Editing a minibinder against a DcrB-related protein

The target, a DcrB-related protein from Morganella morganii: MTTYSLNEGTFELPVSGWQDNTMNVFRDPVTQHSLVINRGRIQPGRVDLLGEMTAQIEPLRGVATGVTVGEFSPVRLDNAPGYEALETTLTFVRDKLSYYQFQLSVLQNDKENILVFTYTSLLPFTEADHCSWNRLKHSISLTD

The starting minibinder, 87 residues long: GILRVTVPITYEDDDEPDEEDENAVLFIAGMLFGPDEIPEDGTRKRKIKFEYEDVNGDKYVIDVDIKITKIDDNTELYRAYVKRKKI

Here is the predicted structure of the unmutated complex.
Amino acid sequence: MTTYSLNEGTFELPVSGWQDNTMNVFRDPVTQHSLVINRGRIQPGRVDLLGEMTAQIEPLRGVATGVTVGEFSPVRLDNAPGYEALETTLTFVRDKLSYYQFQLSVLQNDKENILVFTYTSLLPFTEADHCSWNRLKHSISLTD
Amino acid sequence: GILRVTVPITYEDDDEPDEEDENAVLFIAGMLFGPDEIPEDGTRKRKIKFEYEDVNGDKYVIDVDIKITKIDDNTELYRAYVKRKKI
């Protein structure tokens, strides 16, 4: 049995071994910026975090246009030392909306589970966006 | 505020669940649907069709119907119906 924590409280998952496929979605009602936290796993046969994240982004090219993917860069997480993390940027167009994204992927200590943060603006990033993204990265503290 | 989303993935009756499909659907949904507006009627539908190549080099077409239901002011439920076809 695994205790799962929500903002509103906790509950027990009835069976160990269920995959946590939850997402956390945060929206700024004023700016419409969003932050999404995904959970995933390095699939068998993929060597490392870079390979998995490269593969996971590729299908985006089939559902969006004008896709650009920045070079993945290692990130040192000030409050989660020892966790391997990569960041990139993405831009693309879907349904006549332009998406501008920061993405951070963090490999967990089991070397299999991945936590992915995607920060989205529907307008080109400003200095404030870069500051917000940096604050987020520096604040991450992971339990283990 | 904070919006919490649960993404239960439902396969069509003739397909078995596949972790790679779930992974792909969750990542794509995370990249695309974070900024989606929540309508007052509480329901949106989205359709995604994409290809991916698994670790063995096998290629698939993934056809996904997503229903997004507003549960309350801070909660949306995404239900994904996934169909996979090997190319």
């Amino acid at each position: 049995m695994t205790t799962y924590s929500l903002n509103e409280g906790t509950f027990e998952l009835p069976v160990s071994g269920w995959q946590d496929n939850t997402m956390n979605v945060f929206r700024d009602p004023v700016t419409q910026h969003s932050l999404v936290i995904n959970r995933g796993r390095i699939q068998p046969g993929r060597v490392d975090l870079l390979g998995e994240m490269t593969a996971q982004i590729e299908p985006l090219r089939g559902v969006a246009t004008g896709v650009t993917v920045g070079e993945f860069s290692p990130v040192r997480l000030d409050n989660a030392p020892g966790y391997e993390a990569l960041e990139t940027t993405l831009t693309f167009v879907r349904d006549k909306l332009s998406y501008y994204q920061f993405q951070l992927s963090v490999l967990q200590n089991d070397k299999e589970n991945i936590l992915v943060f995607t920060y989205t603006s529907l307008l080109p990033f400003t200095e404030a966006d870069h500051c917000s993204w940096n604050r987020l990265k520096h604040s991450i503290s992971l339990t283990d | 505020g904070i919006l919490r989303v649960t993404v239960p993935i439902t396969y069509e009756d003739d397909d078995e669940p596949d972790e790679e499909d779930e992974n792909a659907v969750l990542f794509i949904a995370g990249m695309l649907f974070g900024p989606d507006e929540i309508p007052e009627d509480g329901t949106r539908k989205r359709k995604i069709k994409f290809e991916y190549e698994d670790v063995n080099g096998d290629k698939y077409v993934i056809d996904v119907d997503i229903k997004i239901t507003k549960i309350d002011d801070n909660t949306e439920l995404y239900r994904a119906y996934v169909k996979r076809k090997k190319i």

The binder's first strand pairs with the target strand carrying Met23 and Val25. Its helix lies against target Met53, Ile57, Pro59 and Leu60, and the following loop reaches target Arg27, Tyr99 and Leu122. All structures and effects here are computed, not measured. Each round edits the binder's parent sequence, meaning the best design so far.

Round 1. The lysine 49 to proline variant is compared with the parent sequence, and its predicted binding is worse. Binder Lys49 only grazes target Gly62 and Val63, yet the variant has no reliable pose. Proline lacks a backbone amide hydrogen and may disrupt this strand.

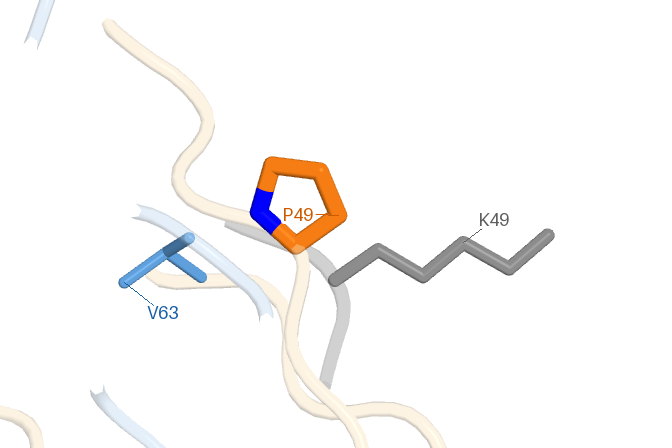
Lysine 49 to proline near target Val63, overlaid on the earlier pose, with the old side chain gray, the new one orange and target residues blue. In every panel, a dashed line is a polar contact in that particular model; a bond that most other predictions lack is treated as absent in the text.

Round 2. Following phenylalanine 33 to glutamine and lysine 49 to tyrosine, predicted binding is reduced. Binder Phe33 skims target Arg27 and Arg94, and Lys49 is similarly peripheral. The variant cannot be placed with confidence, and neither edit can be singled out.

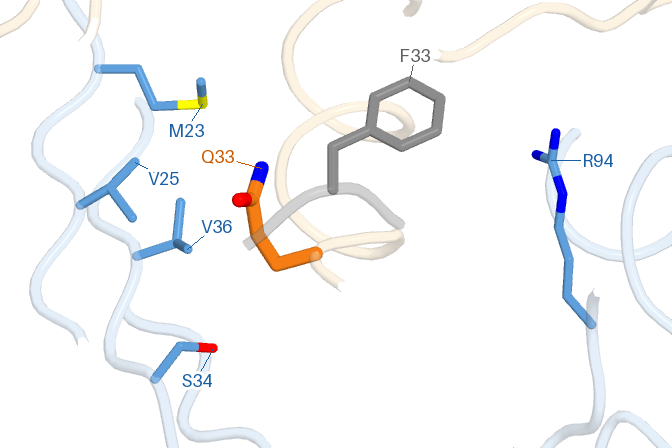
Phenylalanine 33 to glutamine, with target Met23, Val25, Ser34, Val36 and Arg94.

Round 3. Asparagine 23 to serine probably impairs binding, according to the prediction. Binder Asn23, in the helix, hydrogen bonds to target Glu52 and the backbone of target Arg41. Serine may be too short to reach them, though the modelled pose is uncertain.

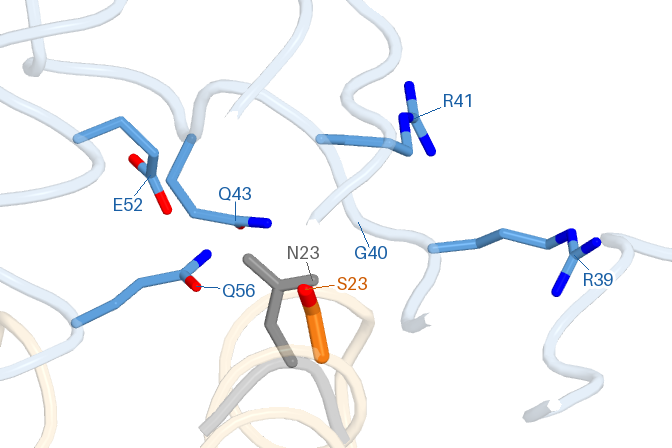
Asparagine 23 to serine, with target Arg41, Gln43, Glu52 and Gln56.

Round 4. When tyrosine 78 to tryptophan is introduced, predicted binding improves. Binder Tyr78 has no consistent target contact, whereas tryptophan meets target Met23, plausibly because its larger ring spans the gap. Elsewhere, binder Val7 gains a backbone hydrogen bond to target Asn21, and binder Asn23 trades its earlier partners for target Gln19. Trp78 is carried forward.

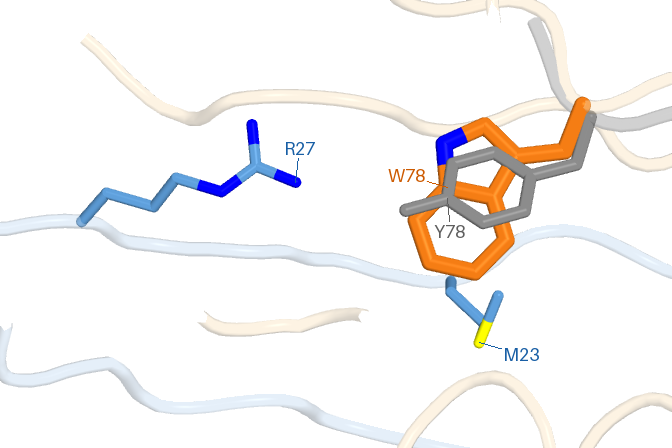
Tyrosine 78 to tryptophan, with target Met23 and Arg27.

Round 5. Predicted affinity after methionine 31 to phenylalanine turns out lower. The binder side chain moves from target Leu90 to Ile57 and Gln103, while its backbone still bonds to target Gln101. Binder Val7 loses its new hydrogen bond. A rigid ring may fit this recess less well than flexible methionine, which stays.

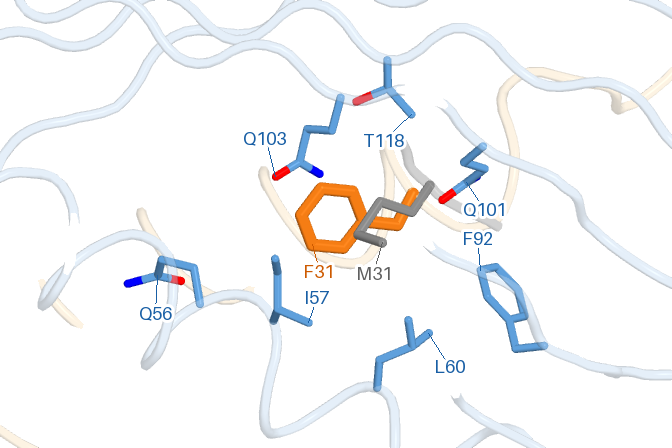
Methionine 31 to phenylalanine, with target Ile57, Leu60, Gln101 and Gln103.

Round 6. Against the parent sequence, the leucine 26 to arginine variant is predicted to bind less well. Both residues rest against target Asn21 and bond to target Asn38 through their backbone. The cost may lie in the binder's first strand and adjoining loop, where Arg4, Val5 and Val7 lose contacts.

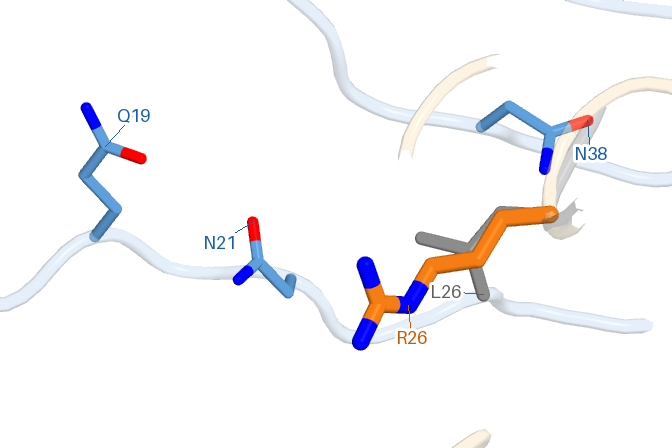
Leucine 26 to arginine, with target Gln19, Asn21 and Asn38.

Round 7. With proline 35 to histidine, predicted binding is enhanced. In the binder's loop, proline touches target Tyr99, Thr120 and Leu122, and histidine keeps only Tyr99 and Leu122. Those contacts do not explain the gain, although a polar ring may suit the neighbouring tyrosine. His35 joins the parent sequence.

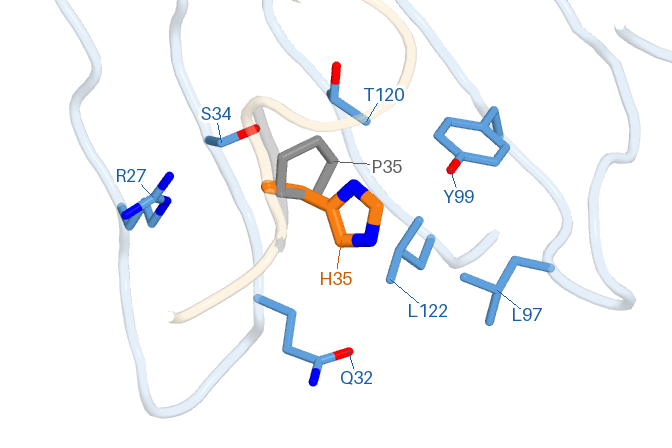
Proline 35 to histidine, with target Tyr99, Thr120 and Leu122.

Round 8. Histidine 35 to aspartate is expected to impair binding severely. Aspartate stays against target Leu122 but loses target Tyr99. A short, charged side chain is probably costly to shield from water beside leucine.

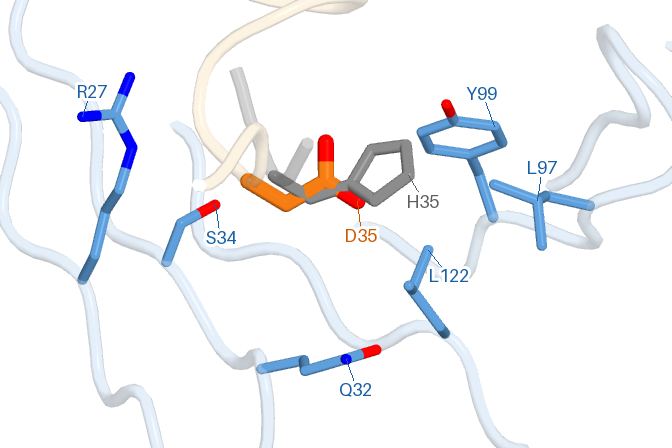
Histidine 35 to aspartate, with target Tyr99 and Leu122.

Round 9. When histidine 35 to isoleucine is introduced, predicted binding declines. Isoleucine keeps target Tyr99 and Leu122 and adds Thr120, the same partners proline has. Nonpolar contact alone apparently cannot replace histidine, which remains.

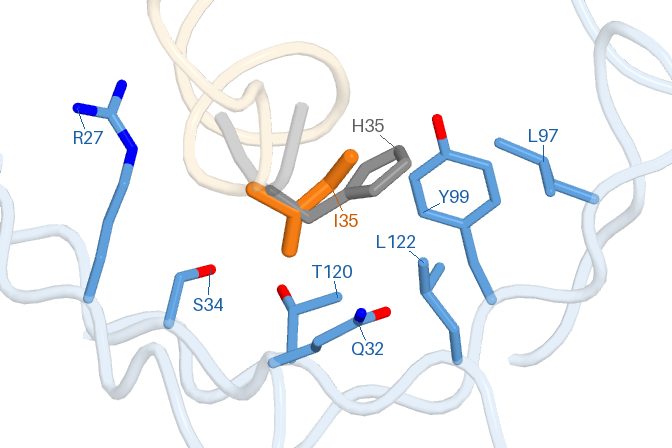
Histidine 35 to isoleucine, with target Tyr99, Thr120 and Leu122.

Round 10. Computed affinity following leucine 26 to alanine and phenylalanine 33 to arginine is far lower. In this parent, binder Leu26 brushes target Met23 and Asn38, and binder Phe33 brushes target Arg27 and Arg94. No dependable pose emerges. Lost hydrophobic bulk or repulsion between arginines could contribute, but the edits cannot be separated.

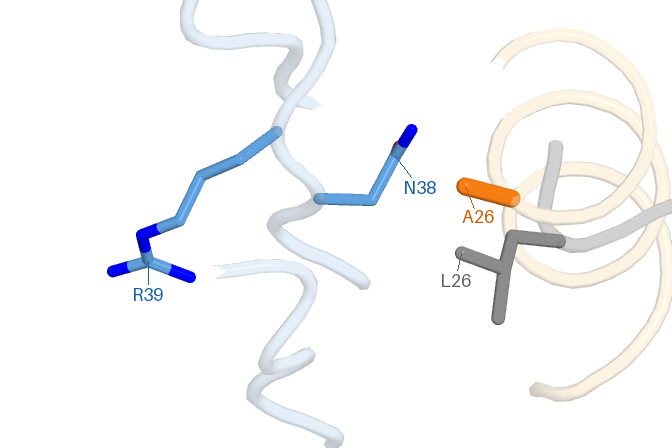
Leucine 26 to alanine, with target Asn38 and Arg39.

Round 11. The variant with asparagine 23 to glutamine and leucine 26 to arginine is predicted to bind better. Binder Asn23 and Leu26 make only faint contact in this parent. Glutamine, one carbon longer, lies against target Gly40 and hydrogen bonds to target Gln43, Glu52 and the Arg41 backbone. Binder Arg26 meets target Asn21 and bonds through its backbone to target Asn38. Arginine alone fares worse in round 6, which hints at glutamine's contribution, but that parent also lacks His35. Both edits are kept.

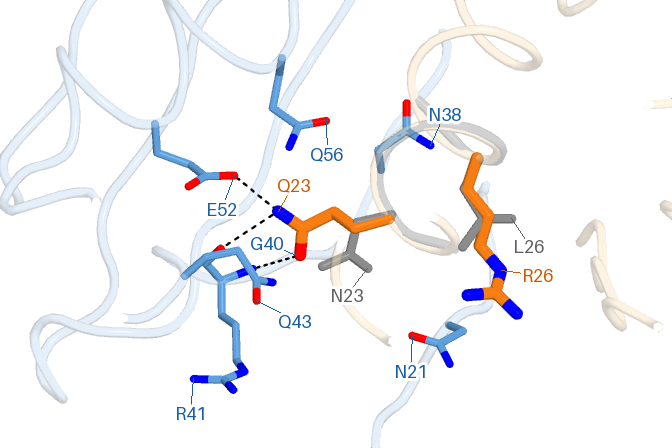
Asparagine 23 to glutamine and leucine 26 to arginine, with target Asn21, Asn38, Gly40, Arg41, Gln43 and Glu52.

Round 12. Following valine 5 to histidine and histidine 35 to methionine, modelled binding is reduced. Binder position 5 loses its backbone pairing with target Met23 and its contact with target Val25, and binder Leu3 also comes unpaired. Methionine spreads toward target Gln32, His33 and Ser34 but gives up the hydrogen bond His35 now makes to target Tyr99. Either loss could matter.

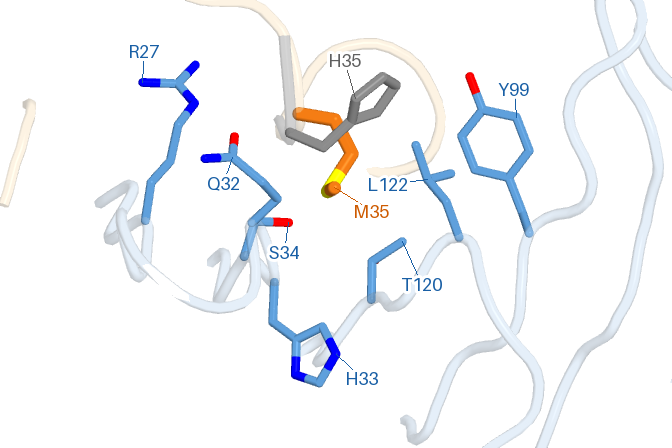
Histidine 35 to methionine, with target Gln32, His33, Ser34, Tyr99 and Leu122.

Round 13. Glycine 34 to leucine is predicted to weaken binding greatly. The backbone of binder Gly34 hydrogen bonds to target Arg27, whereas leucine makes no lasting contact. Binder Glu76 also loses its salt bridge to that arginine. The loop may need glycine's small size or backbone freedom, so glycine stays.

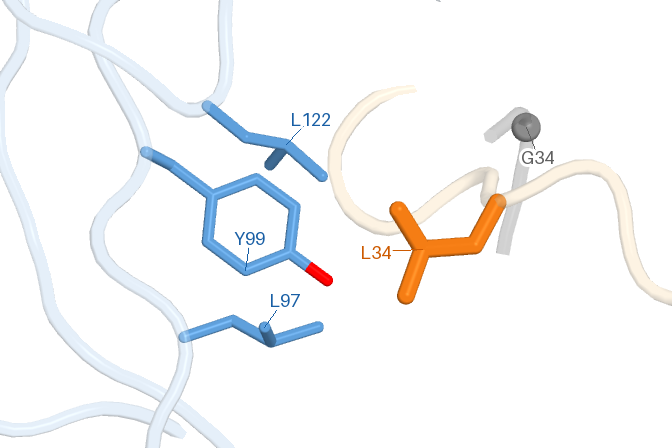
Glycine 34 to leucine, with the old binder overlaid on the new pose, near target Leu97, Tyr99 and Leu122.

Round 14. When arginine 26 to histidine is introduced, computed binding declines. Histidine retains the contact with target Asn21 and the backbone bond to target Asn38, so the contacts offer no explanation. Arg26 remains.

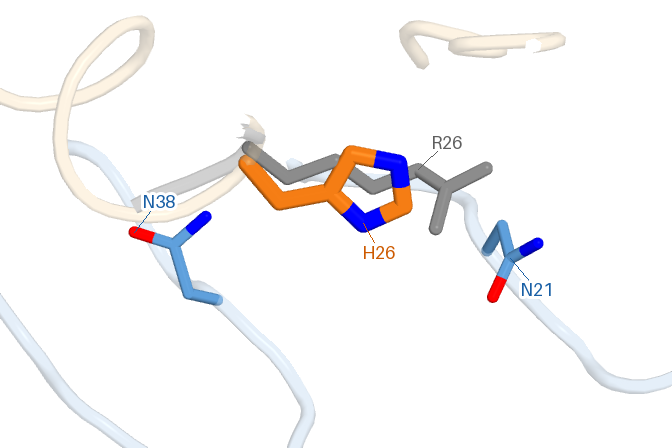
Arginine 26 to histidine, with target Asn21 and Asn38.

Round 15. Predicted affinity after arginine 26 to histidine and phenylalanine 50 to histidine turns out much lower, and the pose is unreliable. In the parent, binder Phe50 covers target Pro59 and Val63. The drop exceeds that for His26 alone, suggesting that this nonpolar patch prefers a hydrophobic ring.

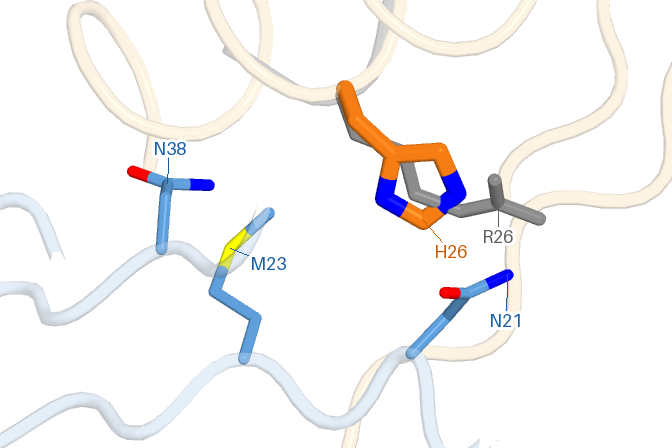
Arginine 26 to histidine, with target Asn21, Met23 and Asn38.

Round 16. The variant with glycine 1 to glutamate and isoleucine 2 to valine is predicted to bind about as well as the parent sequence. Binder Glu1 gains backbone pairing with target Arg27, while binder Val2 keeps target Phe26 but loses target Asn7 and Asn24. These changes may offset each other, and neither edit is kept.

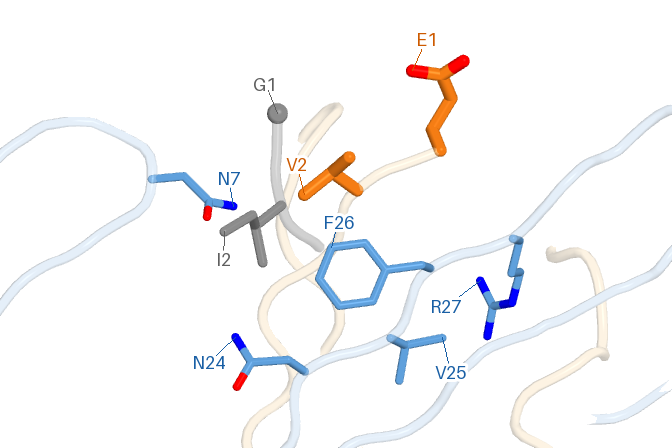
Glycine 1 to glutamate and isoleucine 2 to valine, with target Asn7, Asn24, Phe26 and Arg27.

Round 17. Following leucine 3 to isoleucine and histidine 35 to asparagine, predicted binding is essentially unaltered. Isoleucine preserves the pairing and contact with target Val25. Asparagine hydrogen bonds to target Ser34 instead of Tyr99 and touches target Thr120 and Leu122, so a neutral polar group may be an adequate substitute. The parent sequence stands.

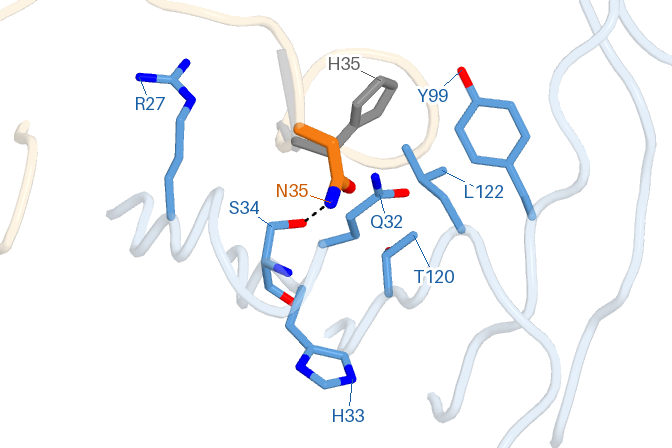
Histidine 35 to asparagine, with target Ser34, Tyr99, Thr120 and Leu122.

Round 18. Leucine 3 to tyrosine with glycine 30 to alanine probably improves binding in the model. Tyrosine keeps the pairing with target Val25 and also reaches target Arg27, a good partner for an aromatic ring. Binder Gly1 now pairs with that arginine's backbone. Binder Gly30 hardly meets the target, whereas alanine contacts target Asn38 and may steady the helix. Both edits are kept, and neither is tested alone.

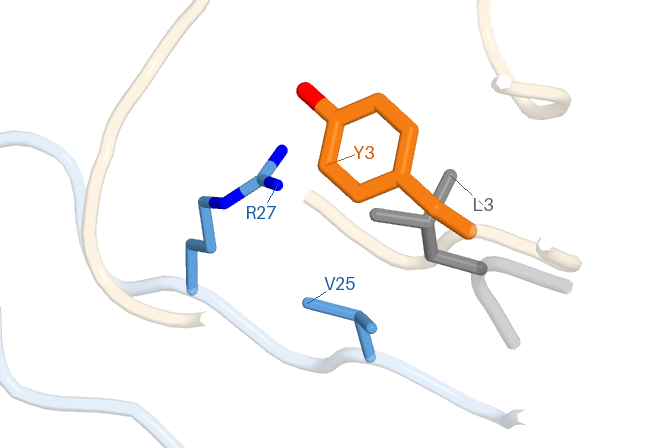
Leucine 3 to tyrosine, with target Val25 and Arg27.

The best design carries Tyr3, Gln23, Arg26, Ala30, His35 and Trp78. It has a confidently modelled interface and is predicted to bind far better than the start.

Its sequence: GIYRVTVPITYEDDDEPDEEDEQAVRFIAAMLFGHDEIPEDGTRKRKIKFEYEDVNGDKYVIDVDIKITKIDDNTELWRAYVKRKKI

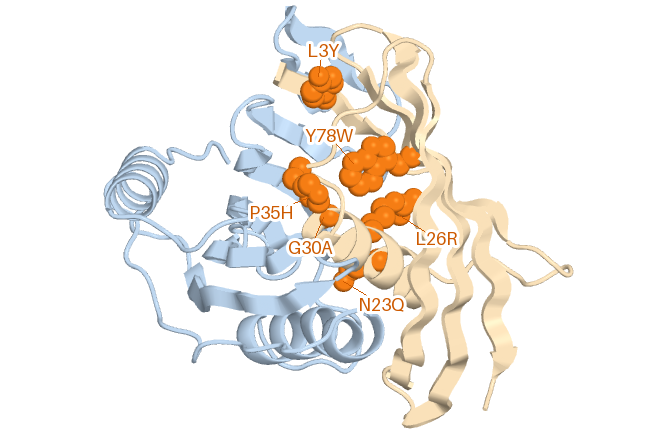
The final complex, with the target pale blue, the binder pale orange and the changed side chains as orange spheres.

The predictions favor a binder strand paired along target Met23 to Arg27, with hydrophobic or aromatic residues at binder positions 3 and 5, and Trp78 against target Met23. In the helix, they favor Gln23, with Arg26 alongside, reaching the polar cluster of target Arg41, Gln43 and Glu52. Small Ala30 and flexible Met31 also suit the helix, and binder Phe27, Ile28 and Phe50 cover the target's nonpolar helical face. In the loop, they favor Gly34 for its bond to target Arg27, which also forms salt bridges with binder Glu37 and Glu76, and a neutral polar residue such as histidine at position 35, beside target Tyr99 and Leu122.

They disfavor serine at binder position 23, histidine at 26, phenylalanine at 31, leucine at 34, proline at 49 and especially aspartate at 35. Histidine at 5 or 50 also looks risky, though each is tested only alongside another edit.